# Minibinder design against an Actinomycetes HNH endonuclease family protein

Target sequence: MDSDGNPIDVGRTTRLIPRKLRRALAARDCGCAFPGCGRPAAWTEGHHIIHWSNGGPTNLSNLVLLCRFHHTTIHRGDWTVHISKDDGHPWFTPPAWIDPQRKPLPAHNRRNQLPFAA

Starting binder sequence: SDEFIYEMLKDMAKDMAEMFKEADSEDAKALMRKELEKDYKLYKKLGGFTKDYYEYMLEKAFEYYDALQ

Predicted complex (target, then binder):
């Protein structure tokens, strides 16, 4: 629900992301959600985690903002993404060729205030 | 196999170049290096992503950028 009490999710009505849902995504992700990226929201598009062609709804819980580069990274690189029910943020699981342990990584906005990790 | 990985790196490099194609050449290449270094710093700690992959992706991003001009 937005601040006016209107639903922002549109489910299977359309794959197009309405303006209010886009604003909610921008507030959650603060730009490209890929870990360490943070490219401004204007440079991003909404990505359906479960693809539209596979029945994925146009919902906040099934969308993530990604810049073009990290959209290709996810799609071509076999990353998986989920929205955590615990913190409401995207988490990115790398493919084994990047991380053999496939440890999920938090989205940029979830972790962007942490000190530099060595 | 590595062939599949290098094809993915080329596709990612092409998208990186497209993102900066309108920037001035010196600025674009510096920005592309900075962005690819962010991913490399994250990935190199994870065990599977090599310096050769990073360097290939950077080289291809510069090549694709030059071709777009």
């Amino acid at each position: 629900m937005d601040s006016d009490g209107n639903p922002i999710d549109v489910g299977r009505t359309t794959r197009l992301i309405p303006r209010k849902l886009r604003r909610a995504l921008a507030a959650r992700d603060c730009g490209c959600a890929f870990p360490g990226c943070g490219r401004p929201a204007a440079w991003t598009e909404g990505h359906h985690i479960i693809h539209w062609s596979n029945g994925g709804p146009t919902n906040l819980s099934n969308l993530v903002l990604l810049c073009r580069f990290h959209h290709t990274t996810i799609h071509r690189g076999d990353w998986t993404v989920h929205i955590s029910k615990d913190d409401g943020h995207p988490w990115f699981t790398p493919p084994a060729w990047i991380d053999p342990q496939r440890k999920p990584l938090p989205a940029h906005n979830r972790r962007n205030q942490l000190p530099f990790a060595a | 196999s590595d062939e599949f990985i290098y094809e993915m790196l080329k596709d990612m490099a092409k998208d990186m170049a497209e993102m900066f194609k309108e920037a001035d050449s010196e600025d674009a290449k510096a920005l592309m290096r900075k962005e690819l270094e962010k991913d490399y710093k994250l990935y190199k700690k994870l065990g599977g992503f090599t310096k050769d992959y990073y360097e290939y992706m950077l080289e291809k991003a510069f090549e694709y950028y030059d071709a777009l001009q």

Every structure and effect on binding described here comes from computation, not from experiment.

## Helix 1 and its surroundings

The first candidate combines M to D at position 8 with G to F at position 47, and is predicted to bind far worse than the starting design. Binder M8 rests against target R76, G77 and W97, while the binder's loop residue G47 grazes target I98 and P100. The candidate cannot be placed reliably on the target. Burying a charge or replacing a flexible glycine could each be responsible.

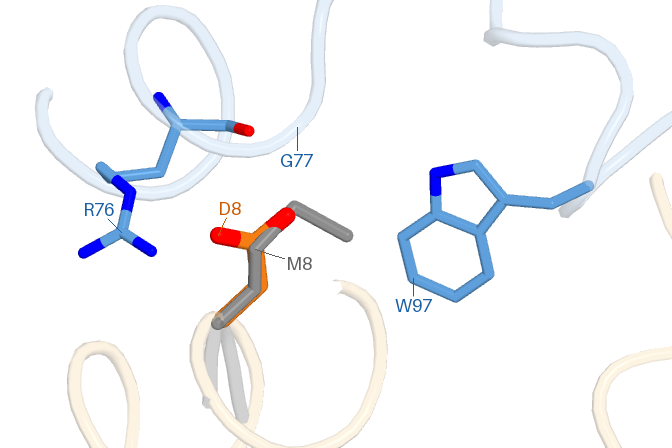
M to D at position 8, overlaid on the earlier pose, with the old side chain gray, the new one orange and target R76, G77 and W97 blue. The close-ups each come from a single predicted structure, whose polar contacts are dashed; the text counts only contacts that most of the models share.

As a variant of the running best, M to A at position 16 is predicted to be about equally effective. Methionine lies against target F69, which alanine hardly reaches. Binder M12 loses its packing too, but binder D11 and D15 gain contacts with target R76, which may compensate. The edit is not kept.

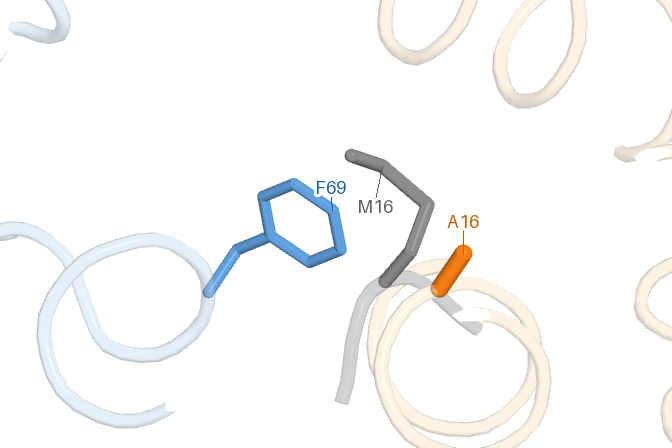
M to A at position 16, beside target F69.

If K to D at position 10 is made, the binder is expected to bind worse. Neither side chain has a lasting target contact, so the effect appears indirect. Aspartate is a poor helix former and may unsettle helix 1, where D15 and M19 lose packing on target R68 and R39 respectively.

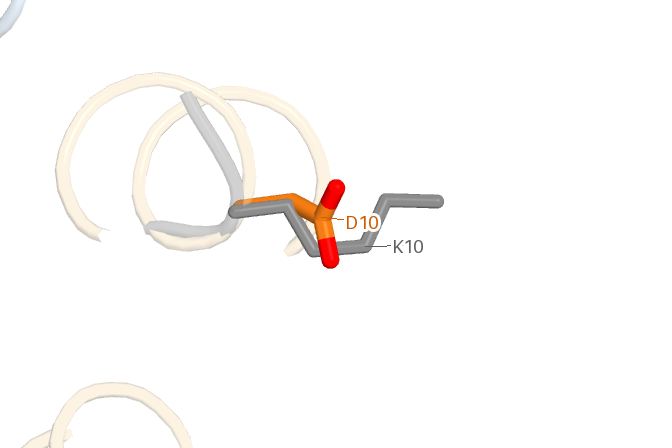
K to D at position 10, with the old binder overlaid on the new pose and no target residue nearby.

Predicted binding after F to Y at position 20 is weaker. Phenylalanine only brushes target R39, and tyrosine holds no stable contact. So small a difference does not explain the result.

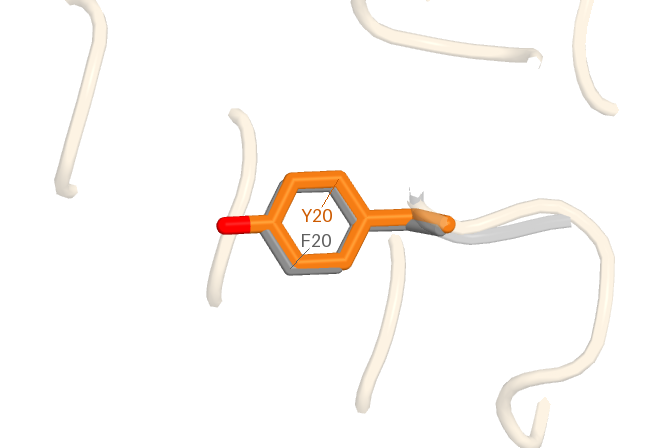
F to Y at position 20, with the old binder overlaid on the new pose and no target residue in range.

## Around target R39 and R76

E to M at position 35, in helix 2, is modelled as roughly neutral for binding and is not kept. Glutamate forms a salt bridge with target R39, whereas methionine leans on target F69. The new hydrophobic contact may offset the lost charge pair.

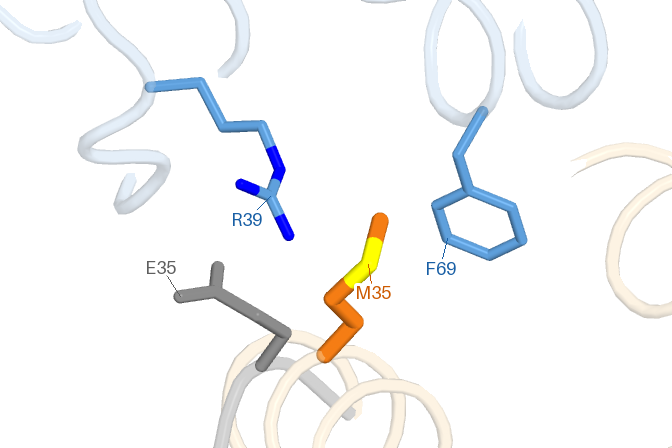
E to M at position 35, with target R39 and F69.

The binder with E to S at position 7 is a comparable predicted hit to the running best. Glutamate at this helix 1 site only skims target R76. Serine hydrogen-bonds to it, but such a bond competes with water and may add little. The starting design remains the running best.

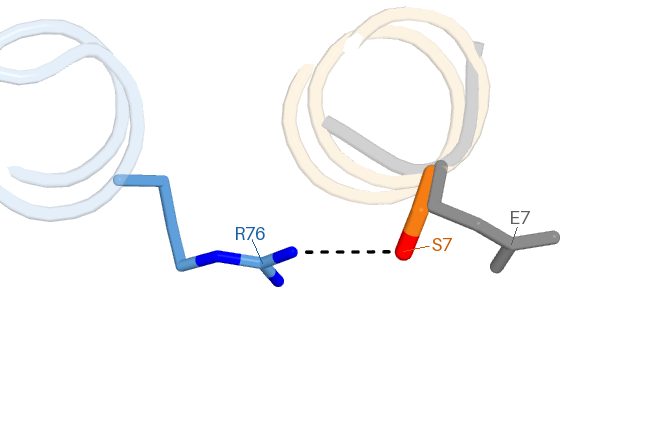
E to S at position 7, beside target R76.

## The hydrophobic patches at target I98 and F69

Pairing L to F at position 46 with F to N at position 49 makes the binder bind worse in the prediction. At the end of helix 2, F46 keeps leucine's contacts with target I98 and D99 and adds L105. In the binder's loop, N49 gives up phenylalanine's packing on target W97, and G48 loses its backbone hydrogen bond to target I98. These losses plausibly outweigh the added contact, though neither edit is tested alone.

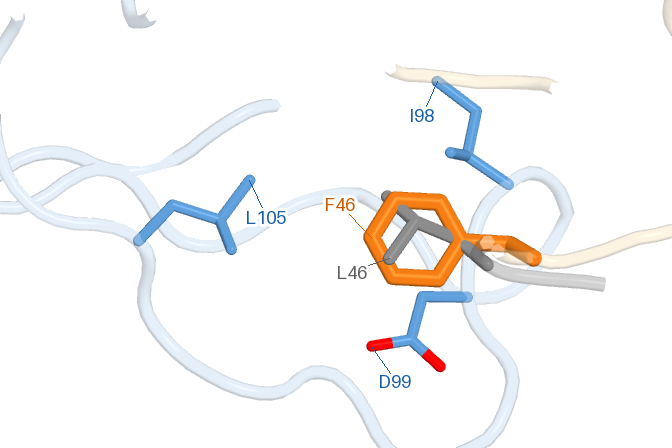
L to F at position 46, with target I98, D99 and L105.

The variant with M to E at position 12 and M to A at position 19 is a far weaker predicted binder, with no dependable bound structure. In the running best, both helix 1 methionines cover target F69, with position 12 also meeting target T73 and position 19 target R39 and R68. Adding a charge and shortening a side chain probably strip away too much nonpolar cover.

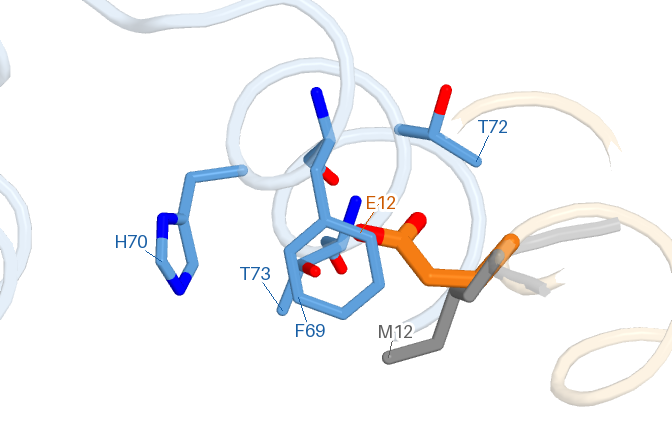
M to E at position 12, overlaid on the earlier pose, with target F69, H70, T72 and T73.

If E to S at position 7 and Y to F at position 43 are made together, the binder is predicted to bind better, and this candidate becomes the running best. Binder S7 again hydrogen-bonds to target R76. In helix 2, F43 sits against target F34, W79 and I98 as tyrosine does, and this nonpolar site may prefer a ring without a hydroxyl. Since the serine alone is neutral, the gain seems to need F43, either by itself or together with S7.

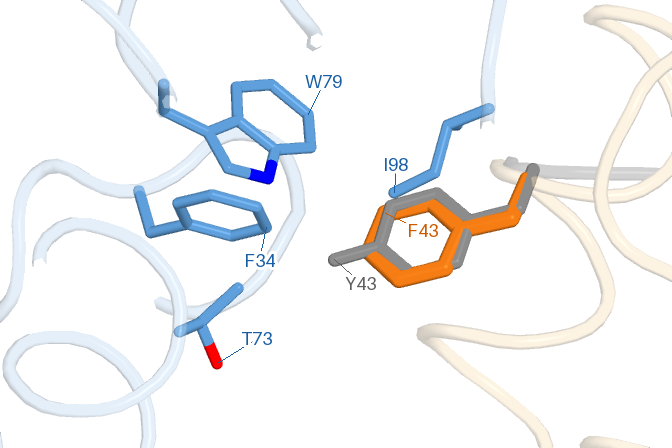
Y to F at position 43, with target F34, T73, W79 and I98.

## Helix 2 and the following loop

Computed binding after D to Y at position 39 is far weaker than for the new running best. Tyrosine retains aspartate's hydrogen bond to target H70 and adds packing on target F34 and F69. However, binder M12 loses target T73, and binder D15 loses its packing on target R68 and its hydrogen bond to T72. The bulky ring may displace helix 1, and the missing charge may also matter.

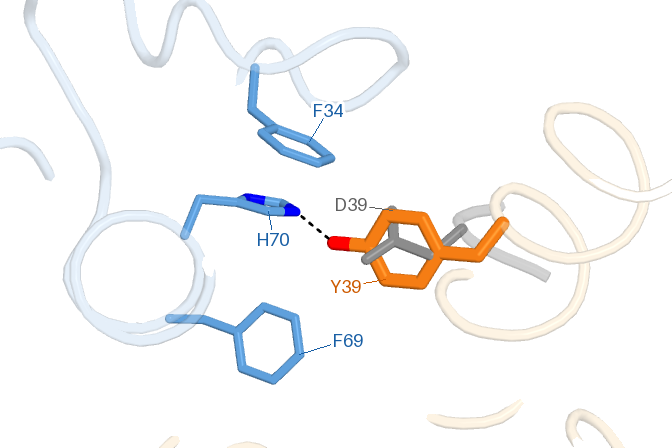
D to Y at position 39, with target F34, F69 and H70.

K to A at position 38 with G to S at position 48 is predicted to be strongly unfavorable for binding. Alanine loses only lysine's glancing contact with target G36, while serine preserves the backbone bond to target I98 and also packs there. The contacts do not account for the drop, although the loop may need a conformation that glycine adopts more easily.

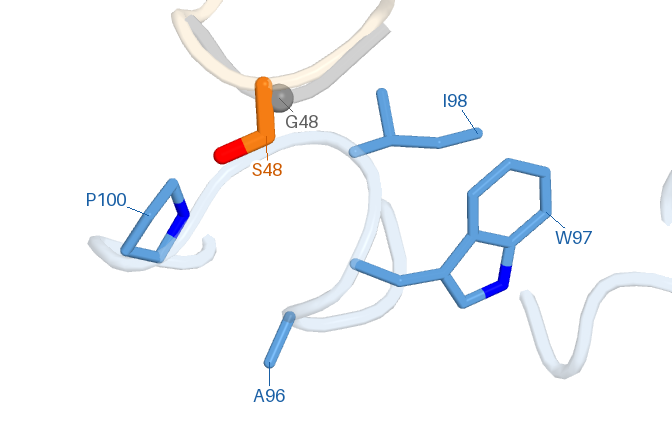
G to S at position 48, with target A96, W97, I98 and P100.

The binder with L to I at position 36 is a weaker predicted hit than the running best. Leucine presses against target F69, but isoleucine has no consistent target contact. Branching closer to the backbone probably keeps it from reaching the ring, and a regained contact between binder M19 and target F69 does not appear to compensate.

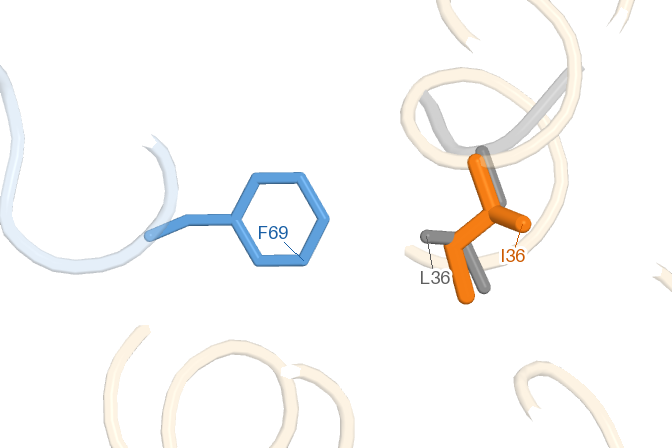
L to I at position 36, beside target F69.

## Around target W97 and P35

M to I at position 8 is predicted to make the binder bind better, and it joins S7 and F43 in the running best. Isoleucine touches the same target residues as methionine, namely R76, G77 and W97, so no new partner explains the gain. A less flexible hydrophobic side chain may fill this site with a smaller loss of freedom.

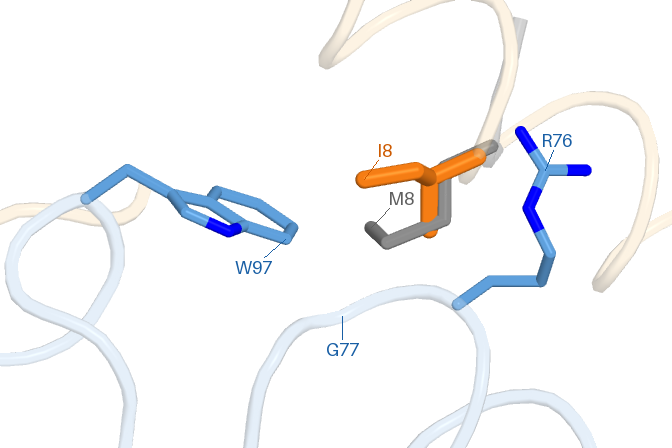
M to I at position 8, with target R76, G77 and W97.

As a variant of this running best, L to F at position 42 with Y to K at position 53 is a far weaker binder in the model. Position 42 still meets target P35, and position 53, in helix 3, still meets target W97. Lysine may be a poor substitute for a ring beside tryptophan, or phenylalanine may crowd its site, but the contacts do not settle the cause.

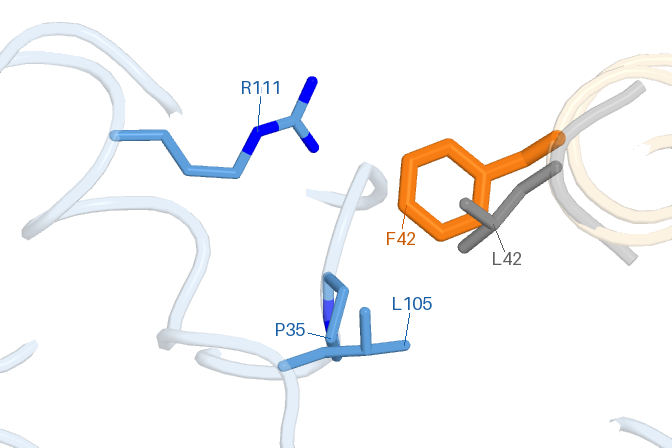
L to F at position 42, with target P35, L105 and R111.

## The surface facing target F69 and H70

If E to M at position 35 and L to I at position 36 are combined, the binder is expected to bind worse. Binder M35 trades the salt bridge with target R39 for packing on R39 and F69, while binder I36 again loses target F69. The earlier single edits point to isoleucine as the likelier cause.

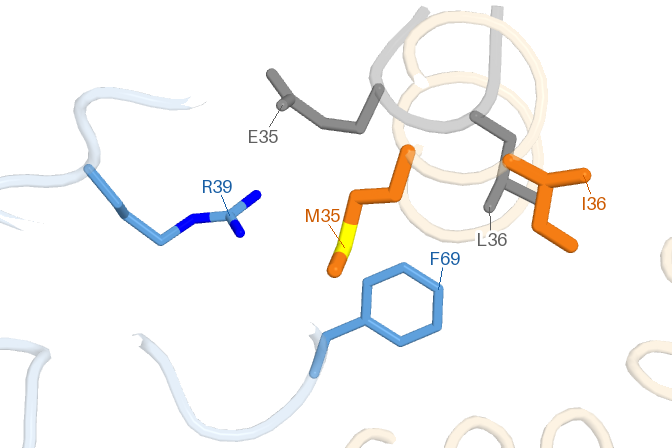
E to M at position 35 and L to I at position 36, with target R39 and F69.

Predicted binding after L to F at position 36 and L to A at position 42 is far weaker. Binder F36 still contacts target F69, but binder A42 cannot reach target P35, and binder D15 loses target F69. Crowding at one position, a gap at the other, or both could be responsible.

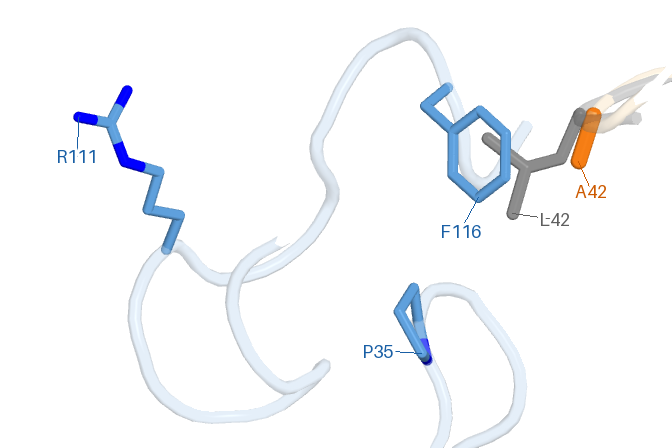
L to A at position 42, with target P35, R111 and F116.

E to M at position 35 with D to S at position 39 is computed to be highly unfavorable for binding. Methionine lies along target R39 without a salt bridge, and serine only grazes target F69 and H70, losing aspartate's hydrogen bond to the histidine. Because the methionine edit alone is neutral in the starting design, suspicion falls mainly on position 39.

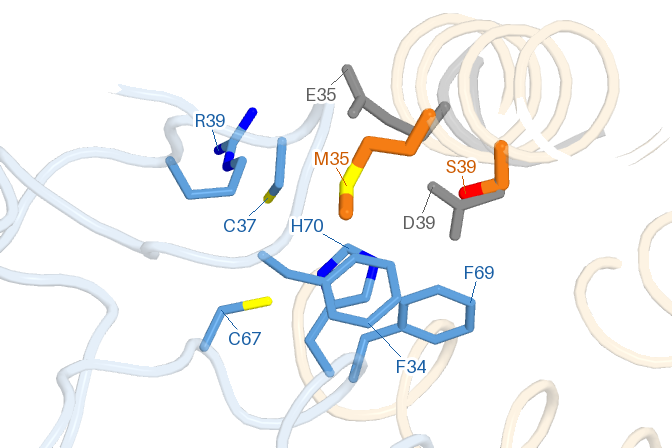
E to M at position 35 and D to S at position 39, with target residues including R39, F69 and H70.

The binder with D to I at position 39 is a far weaker predicted hit. Isoleucine packs against target F69, but its side chain cannot hydrogen-bond to target H70. Taken with the tyrosine and serine candidates, this suggests that the site prefers a compact carboxylate over either a hydroxyl or extra hydrophobic surface.

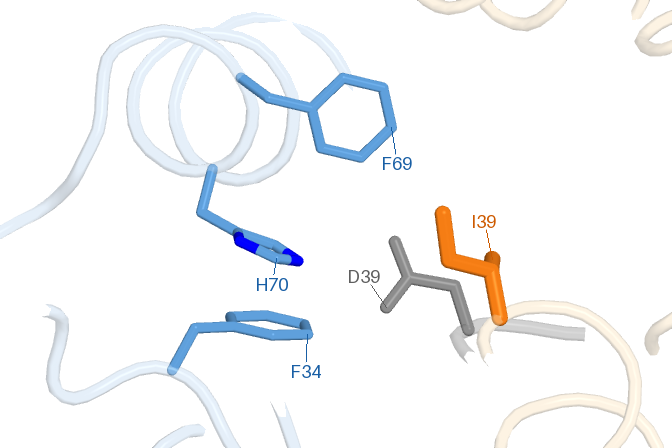
D to I at position 39, with target F34, F69 and H70.

M to A at position 16 with Y to F at position 56 is predicted to make the binder bind worse. Alanine here keeps contact with target F69, and neither ring at position 56 steadily engages the target. Binder M19 shifts from target W43 to F69. As the alanine alone is neutral in the starting design, the lost helix 3 hydroxyl may matter within the binder, but the contacts leave this open.

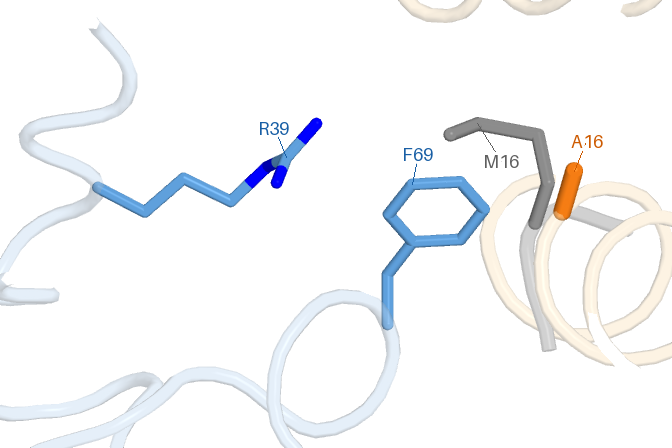
M to A at position 16, with target R39 and F69.

## The whole interface

The best design overall carries E to S at position 7, M to I at position 8 and Y to F at position 43. It is predicted to bind better than the starting design, and its interface is modelled with confidence.

Final binder sequence: SDEFIYSILKDMAKDMAEMFKEADSEDAKALMRKELEKDYKLFKKLGGFTKDYYEYMLEKAFEYYDALQ

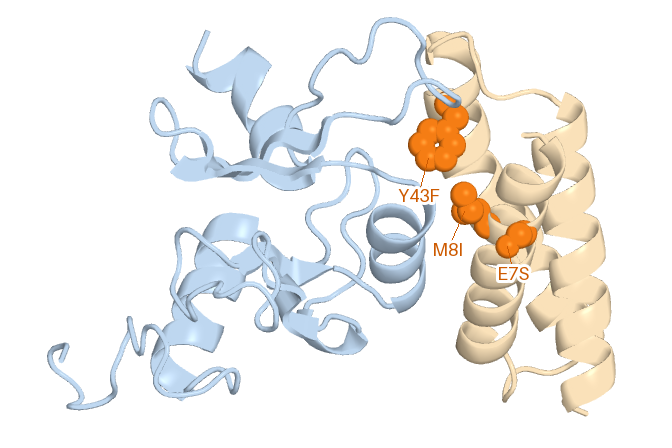
The final complex, with the target pale blue, the binder pale orange and the side chains that differ from the start as orange spheres.

The predictions favor closely fitting hydrophobic side chains around target W97 and I98. Binder I5, I8, F49 and Y53 gather around the tryptophan, with isoleucine preferred to methionine at position 8. Binder F43 sits against target F34, W79 and I98, flanked by binder L42 and L46, and binder G48 supplies a backbone hydrogen bond. Around target F69, the favored design uses binder M12, M16 and L36, of which position 16 tolerates alanine in the starting design.

Among polar contacts, the predictions most clearly favor aspartate at position 39, facing target H70. Binder D11, D15 and E35 pair with target R76, R68 and R39 respectively, although position 35 can accept methionine on its own, and binder S7 adds a hydrogen bond to target R76.

The predictions argue against replacing binder D39 or L36, and against aspartate at position 10 or tyrosine at position 20. On the less direct evidence of paired edits, they also discourage charges at positions 8, 12 and 53, resizing binder L42, and altering the binder's loop at positions 47 to 49.